The target was a carboxymuconolactone decarboxylase-like domain-containing protein from Helotiales fungi, possibly a single domain of it. Its binding site was mostly helical, with loops at the edges.

Target sequence: MSLPTNSKGEFAGLVTGNSDTEHNTANATVPLSQNNMDTPVHQSLYAQGYEMRKKVVGEDYVARALEKGSSDFMRPLQQFATESAWGTIWTRPGLSLRDRSLLNLVMLTSLGKWIELGTHVRGAVRNGVTEVEIREALLQAS

Starting binder, a 113-residue nanobody: DVQLQASGGGSVQAGGSLRLSCVASQNISRFRLMGWYRQVPGSQRERVALIDGDHTLYAGSVEGRFTISRDNAKNSIYLQMNNLKPEDSAVYYCRALSSDSYWGQGTQVTVSS

Computed backbone of the complex, before any changes:
């Protein structure tokens, strides 16, 4: 099952206001208080990832992603992505943010992730990739 | 079921300040993401500021002038608006997000030049 890039996370039938009985037996009862990702280690990784994500893709995109990913269903996935990719990979030395953006463009193109590709094209520009270099990267991936 | 009540709007001259308040009927610690939005007639609501735990995000048009804050003990979020401009005039709404989205009633902010 592929999670949609739409971080709203609307799961057909679970969000649409089914009967109270069906809604009550669905995932609506999963308690937020049992989020095992609130430890100090997770908080530190999240903070680092949060700042890196803003730096690369911009505050407006991060705001939209948070709005769409606010559900109890999507929140752990958003936290994991922020901590792992943004907090532990993008923060590594060895490749510049520019080079990481170019690699991401190629990967997203090859996977057909067009909405995410648009976001990362804007992020690549923020990281100093020229329009010509973006075009060449996309041509290389096609 | 959560109810949000926004207040603190009013009329002010350009360059002035206002502080909006939004009080929730339930403990706001259950909401990770809360925020302020604004709307002028005929337009969709636009995001002004979000607060996610300790992390804040701002629309570019208000960054450096507006500050969102959260006080869990008072079940409230706030929007401190400084150096107000006529284009900040709008109805401001607070929002709490979880699996569902909850909106407060609006509070009018009018900034005269």
């Amino acid at each position: 099952m592929s999670l949609p890039t739409n971080s709203k996370g609307e799961f057909a039938g679970l969000v649409t206001g089914n009967s109270d009985t069906e809604h009550n037996t669905a995932n609506a009862t999963v308690p937020l208080s049992q989020n095992n990702m609130d430890t100090p280690v997770h908080q530190s990784l999240y903070a680092q990832g949060y700042e890196m994500r803003k730096k690369v893709v911009g505050e407006d995109y991060v705001a939209r992603a948070l709005e769409k990913g606010s559900s109890d269903f999507m929140r752990p996935l958003q936290q994991f992505a922020t901590e792992s990719a943004w907090g532990t990979i993008w923060t590594r030395p060895g490749l510049s943010l520019r080079d990481r953006s170019l690699l991401n463009l190629v990967m997203l193109t090859s996977l057909g992730k067009w909405i995410e590709l648009g976001t990362h094209v804007r992020g690549a520009v923020r990281n100093g990739v020229t329009e010509v270099e973006i075009r060449e990267a996309l041509l290389q991936a096609s | 079921d959560v109810q949000l009540q926004a207040s603190g709007g009013g009329s002010v001259q350009a360059g002035g300040s206002l502080r909006l308040s939004c009080v929730a009927s339930q403990n706001i610690s259950r909401f990770r993401l809360m925020g302020w939005y604004r709307q002028v007639p005929g337009s969709q609501r636009e995001r002004v500021a979000l607060i996610d735990g300790d992390h804040t995000l701002y629309a570019g048009s208000v960054e450096g002038r507006f500050t969102i804050s959260r006080d869990n003990a008072k079940n409230s979020i706030y929007l401190q608006m400084n150096n107000l401009k006529p284009e900040d005039s709008a109805v401001y709404y607070c929002r709490a997000l979880s699996s569902d989205s909850y909106w407060g009633q609006g509070t009018q902010v009018t900034v005269s030049s």

Numbering runs sequentially along each chain, without an antibody scheme. The site included target Tyr46 and Tyr50, a helical stretch from target Glu59 to Ser70, and target Asp72 and Arg75. Below, residues belong to the binder unless identified as the target's. All structures and outcomes were computed, and none came from an experiment. Each candidate was built on the best design so far, called the baseline.

## Candidate 1

The replacements were Leu50 to Ala, Leu57 to Tyr and Tyr58 to Asn, all in CDR2. Leu50 had rested on target Ala63, and Leu57 among target Tyr50, Lys54, Glu59, Val62 and Ala63, while Tyr58 had grazed target Glu59. After these changes, the binder was predicted to hold the target far more loosely than the baseline did. No reliable pose emerged, so the cause remained unclear.

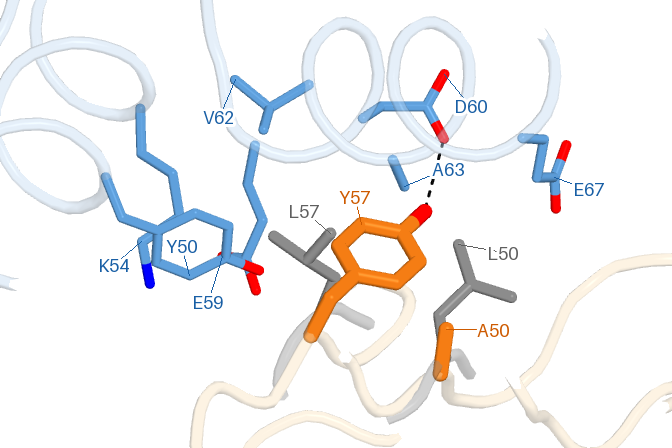
Leu57 to Tyr and Leu50 to Ala near target Tyr50 and Ala63, with old side chains gray, new ones orange and target residues blue. The close-ups each come from a single predicted structure, whose polar contacts are dashed; the text goes by what most predictions agree on, which may be fewer bonds.

## Candidate 2

This candidate combined Leu50 to Arg, Asp52 to Arg and Leu97 to Phe. Leu50 had touched target Ala63, Asp52 had hydrogen-bonded to target Tyr46, and Leu97 had lain against target Glu67 and Ser70. Predicted binding deteriorated sharply, and the binder could not be placed with confidence. Two long, charged side chains may have been hard to accommodate.

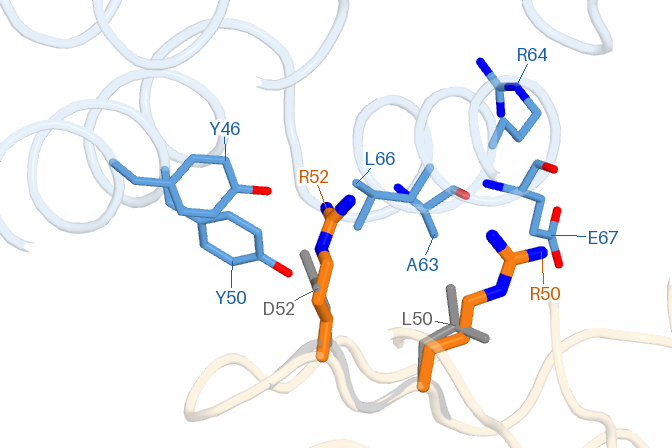
Asp52 to Arg and Leu50 to Arg, laid onto the earlier pose near target Tyr46 and Ala63.

## Candidate 3

Leu33 to Asn came with Asp52 to Glu and Leu97 to Tyr. Leu33 had contacted target Leu66, Asp52 target Tyr46, and Leu97 target Glu67 and Ser70. The variant's modelled engagement with the target faded, leaving no dependable pose. Losing a hydrophobic contact between two leucines was one possible cause.

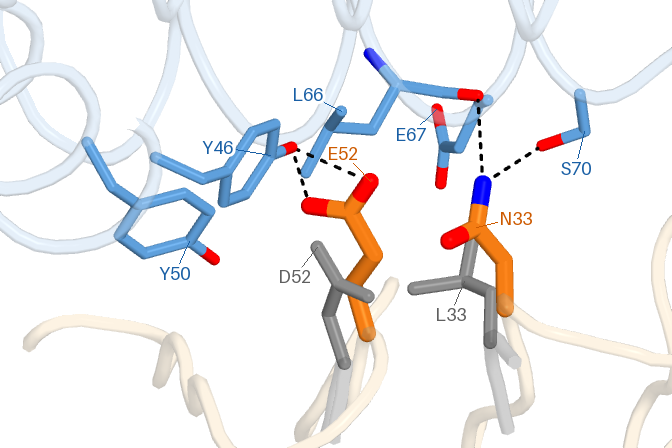
Asp52 to Glu and Leu33 to Asn near target Tyr46 and Leu66.

## Candidate 4

The replacements were Tyr58 to Ile, Leu97 to Ala and Ser98 to Thr. Leu97 had packed against target Glu67 and Ser70, whereas Tyr58 had only brushed target Glu59, and Ser98 target Ser70 and Ser71. With these in place, the target was predicted to be engaged less well than by the baseline.

Ile58 made a backbone hydrogen bond to target Glu59, and Thr98 stayed peripheral. Ala97 scarcely reached target Ser70, suggesting that lost packing there outweighed any gains.

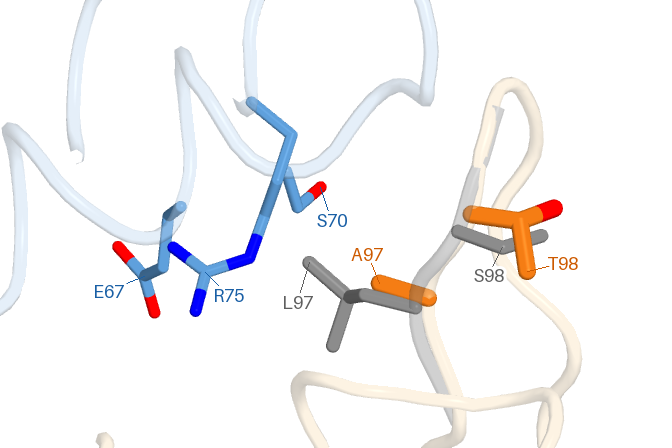
Ser98 to Thr and Leu97 to Ala near target Glu67 and Ser70.

## Candidate 5

Asp54 to Gly, Leu57 to Asp and Ser101 to Gly were tried together. Only Leu57 had made steady contacts, in the patch around target Glu59 and Ala63. By the model's reckoning, this variant was a far weaker binder than the baseline. Its pose was uncertain, but a new carboxylate beside target Glu59 could have been repelled.

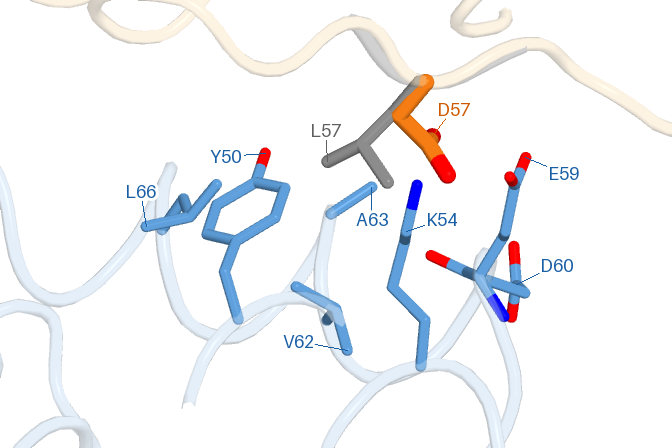
Leu57 to Asp, laid onto the earlier pose near target Lys54, Glu59 and Ala63.

## Candidate 6

Leu33 to Ile was paired with Gly53 to Tyr. Leu33 had touched target Leu66, and Gly53 had lacked a steady partner. The binder carrying both roughly matched the baseline in predicted binding and was not retained.

Ile33 preserved the hydrophobic contact, Tyr53 reached target Met37, and Arg32 gained a hydrogen bond to target Tyr46. Arg32 also sat near the like charge of target Arg75, which may have offset these additions.

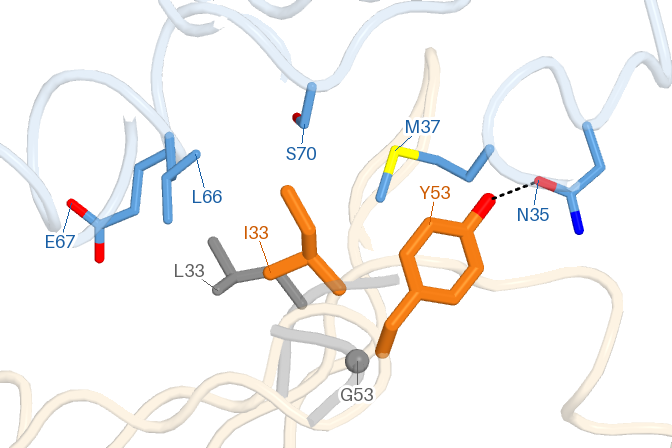
Leu33 to Ile and Gly53 to Tyr near target Leu66 and Met37.

## Candidate 7

The starting design next received Gly53 to Tyr, His55 to Gln and Leu57 to Ala. Gly53 had made no steady contact, His55 had lain against target Tyr46, Ala47 and Tyr50, and Leu57 had spanned the patch from target Tyr50 to Ala63. After these replacements, the binder was expected to hold the target more tightly, and it became the baseline.

Tyr53 hydrogen-bonded to target Asp38 and leaned on target Gln43 and Tyr46. Gln55 kept the histidine's partners, while Ala57 touched only target Ala63. The backbone of Thr56 gained a hydrogen bond to target Tyr50, and Arg32 gained one to target Gln79. The smaller residue at 57 perhaps let CDR2 settle closer, although its effect was not isolated.

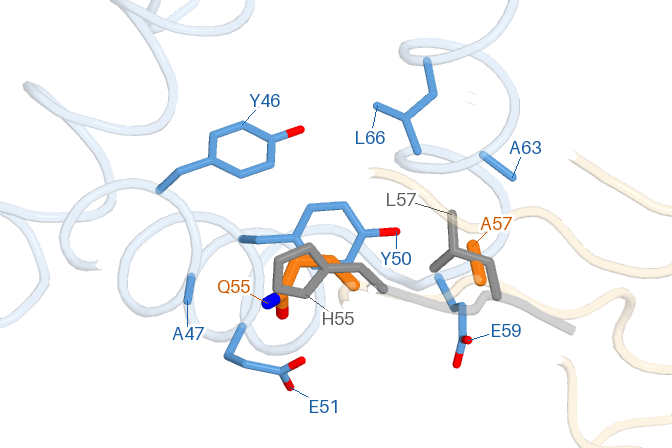
Leu57 to Ala and His55 to Gln near target Tyr46, Tyr50 and Ala63.

## Candidate 8

The replacements were Asp52 to Glu, Ser99 to Asn and Asp100 to Ser. Asp52 had hydrogen-bonded to target Tyr46 and touched target Leu66. Ser99 had met target Ser71 and the backbone of target Asp72, while Asp100 had no steady partner. Computed binding improved over the baseline, and all three were carried forward.

Glu52 kept the bond to target Tyr46, and Asn99 bonded to both the backbone and side chain of target Asp72, though Arg32 lost its bond to target Gln79. A fuller grip on the target's aspartate, with less negative charge in CDR3, may have helped.

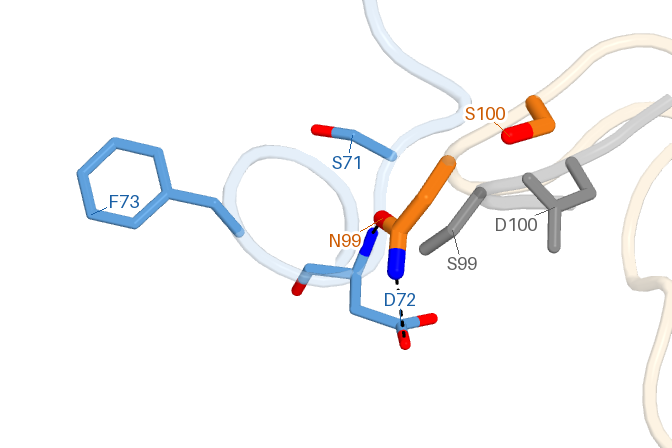
Ser99 to Asn and Asp100 to Ser near target Ser71, Asp72 and Phe73.

## Candidate 9

Arg32 to Trp was tested alone. This CDR1 arginine had rested against target Arg75, bringing two positive charges together. The variant's predicted engagement intensified, making it the baseline.

Trp32 packed against target Asn35, Ser70 and Arg75 and hydrogen-bonded to target Asp72, while Ser98 lost a backbone bond to target Ser70. Relief of repulsion and the new contacts probably both contributed.

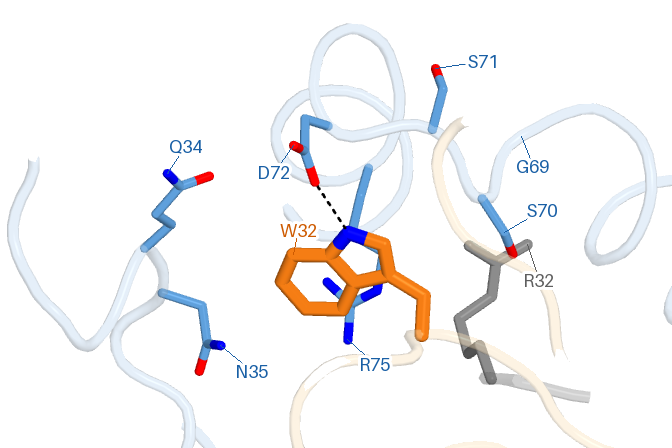
Arg32 to Trp near target Asn35, Ser70, Asp72 and Arg75.

## Candidate 10

This candidate combined Leu33 to Met, Thr56 to Ser and Ser101 to Phe. Leu33 had touched target Leu66 and Glu67, the Thr56 backbone had bonded to target Tyr50 and Lys54, and Ser101 had no lasting contact. With these in place, modelled engagement was far worse than the baseline's. Without a trustworthy pose, contacts could not explain the loss.

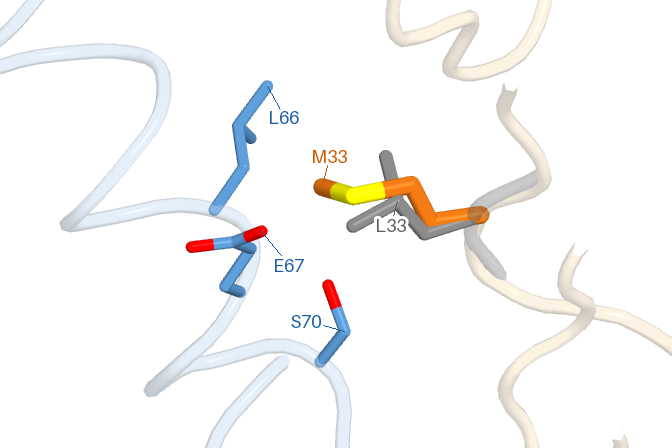
Leu33 to Met, laid onto the earlier pose near target Leu66 and Glu67.

## Candidate 11

Leu50 to Ala shortened a side chain that had rested on target Ala63. By the model's reckoning, this change alone made a far weaker binder, with no reliable pose. The leucine probably filled space over the target's small alanine that a methyl group could not. The same loss may have hurt candidate 1.

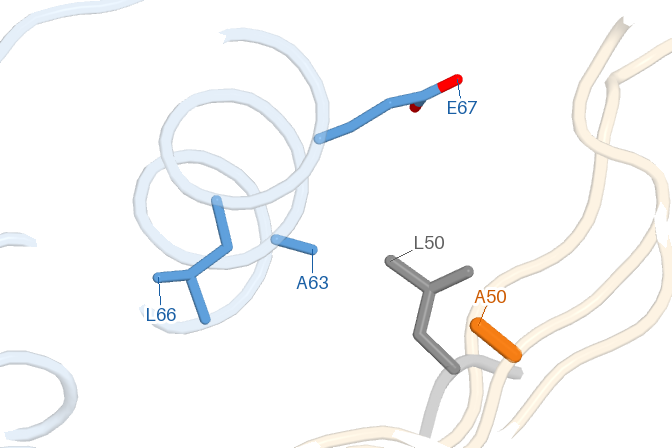
Leu50 to Ala near target Ala63, Leu66 and Glu67.

## Candidate 12

The replacements were Leu33 to Phe, Tyr53 to Val and Ser100 to Thr. In this baseline, Leu33 had contacted target Leu66 and Glu67, Tyr53 target Met37, and Ser100 target Asp20. The binder carrying them greatly underperformed the baseline in predicted binding and found no convincing pose. Crowding at 33 or lost reach at 53 could have been responsible.

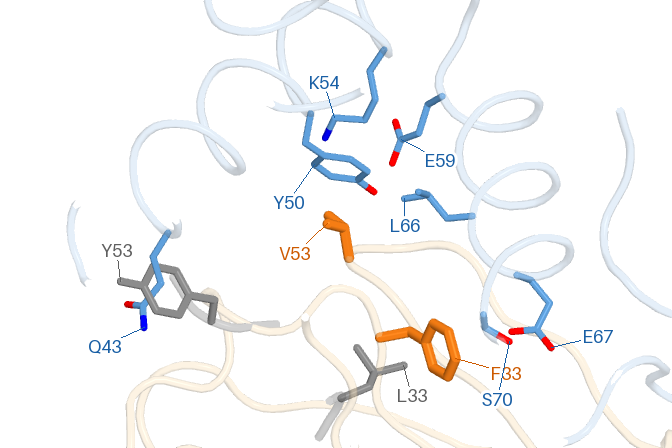
Leu33 to Phe and Tyr53 to Val, with target Gln43, Tyr50, Leu66 and Glu67.

## Candidate 13

Tyr58 to Trp altered a residue whose backbone had hydrogen-bonded to target Glu59. Afterward, the binder was predicted to hold the target far more loosely, and its placement was uncertain. A backbone contact did not explain such sensitivity to the side chain.

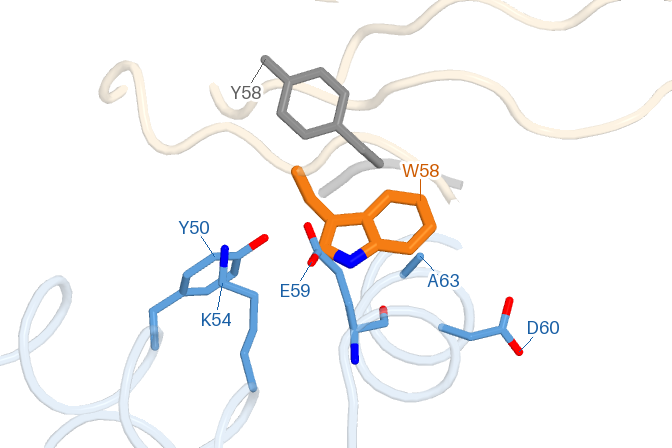
Tyr58 to Trp, laid onto the earlier pose near target Glu59 and Asp60.

## Candidate 14

Trp32 to Asn was paired with Glu52 to Gln. Trp32 had contacted target Asn35, Ser70, Asp72 and Arg75, while Glu52 had bonded to target Tyr46 and formed a salt bridge with target Arg75. Predicted binding improved, and this candidate became the baseline.

Asn32 retained the contacts with target Ser70, Asp72 and Arg75 and added a hydrogen bond to that serine's backbone. Gln52 lost the salt bridge but still bonded to target Tyr46. Tyr53 gained packing against target Tyr46 and a hydrogen bond to target Arg75. This neutral polar network apparently more than compensated for the lost bulk and charge.

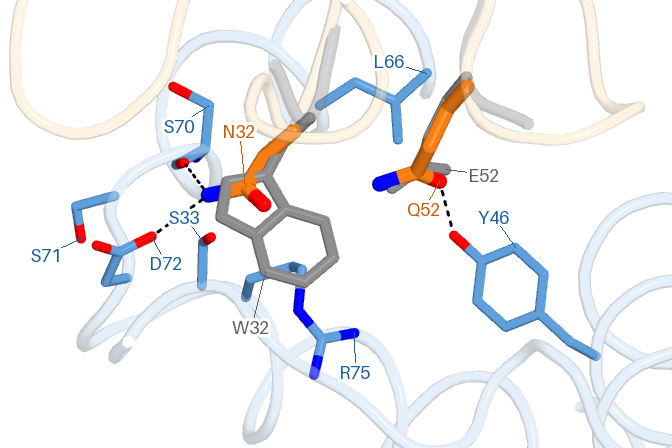
Trp32 to Asn and Glu52 to Gln near target Tyr46, Ser70, Asp72 and Arg75.

## Candidate 15

Thr56 to Pro changed a residue whose backbone had bonded to target Tyr50 and Lys54. With proline in place, the target was predicted to be engaged less well than by the baseline. Both bonds survived and Gln55 gained contact with target Ala47, but Leu50 lost contact with target Leu66. The rigid ring may have shifted CDR2.

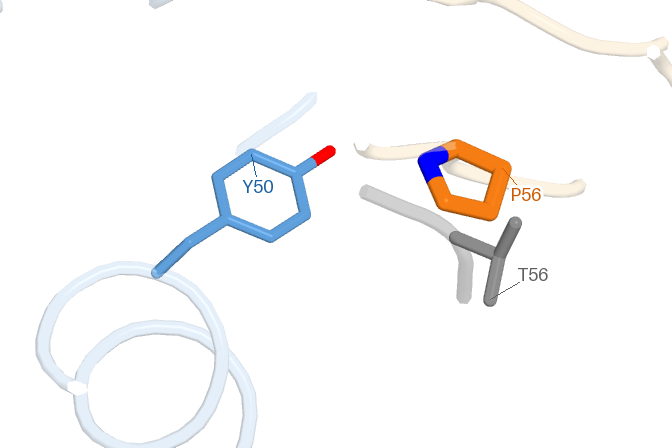
Thr56 to Pro near target Tyr50.

## The resulting design

Candidate 14 was the best overall, with far better predicted binding than the start and a confidently modelled interface. Its net replacements were Arg32 to Asn, Asp52 to Gln, Gly53 to Tyr, His55 to Gln, Leu57 to Ala, Ser99 to Asn and Asp100 to Ser.

Final sequence: DVQLQASGGGSVQAGGSLRLSCVASQNISRFNLMGWYRQVPGSQRERVALIQYDQTAYAGSVEGRFTISRDNAKNSIYLQMNNLKPEDSAVYYCRALSNSSYWGQGTQVTVSS

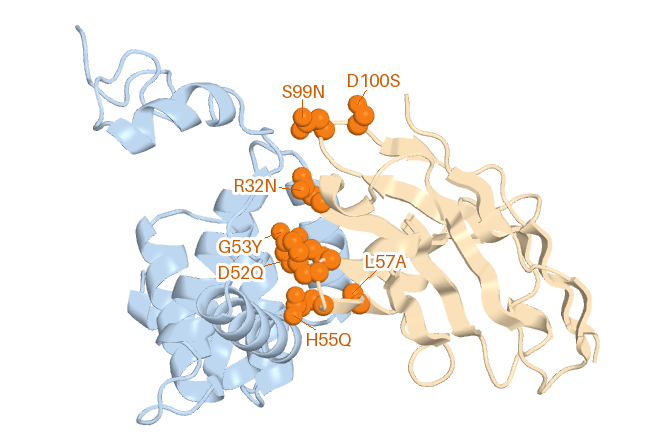
The final complex, with the target pale blue, the binder pale orange and side chains that differ from the start as orange spheres.

The predictions favored a hydrophobic center of Leu33, Leu50 and Leu97 against target Ala63, Leu66, Glu67 and Ser70, with the clearest evidence for Leu50. Tyr37, Arg47 and Arg95 supplied polar partners for target Glu67, and Arg47 also paired with target Asp60, though these three were never varied.

Around that center, the predictions favored neutral hydrogen-bonding side chains: Asn32 and Asn99 at target Asp72, and Gln52, Tyr53 and Gln55 around target Tyr46. A small Ala57 accompanied backbone bonds from Thr56 and Tyr58. Most of these preferences emerged in combination. Single replacements argued against arginine at 32, alanine at 50, proline at 56 and tryptophan at 58.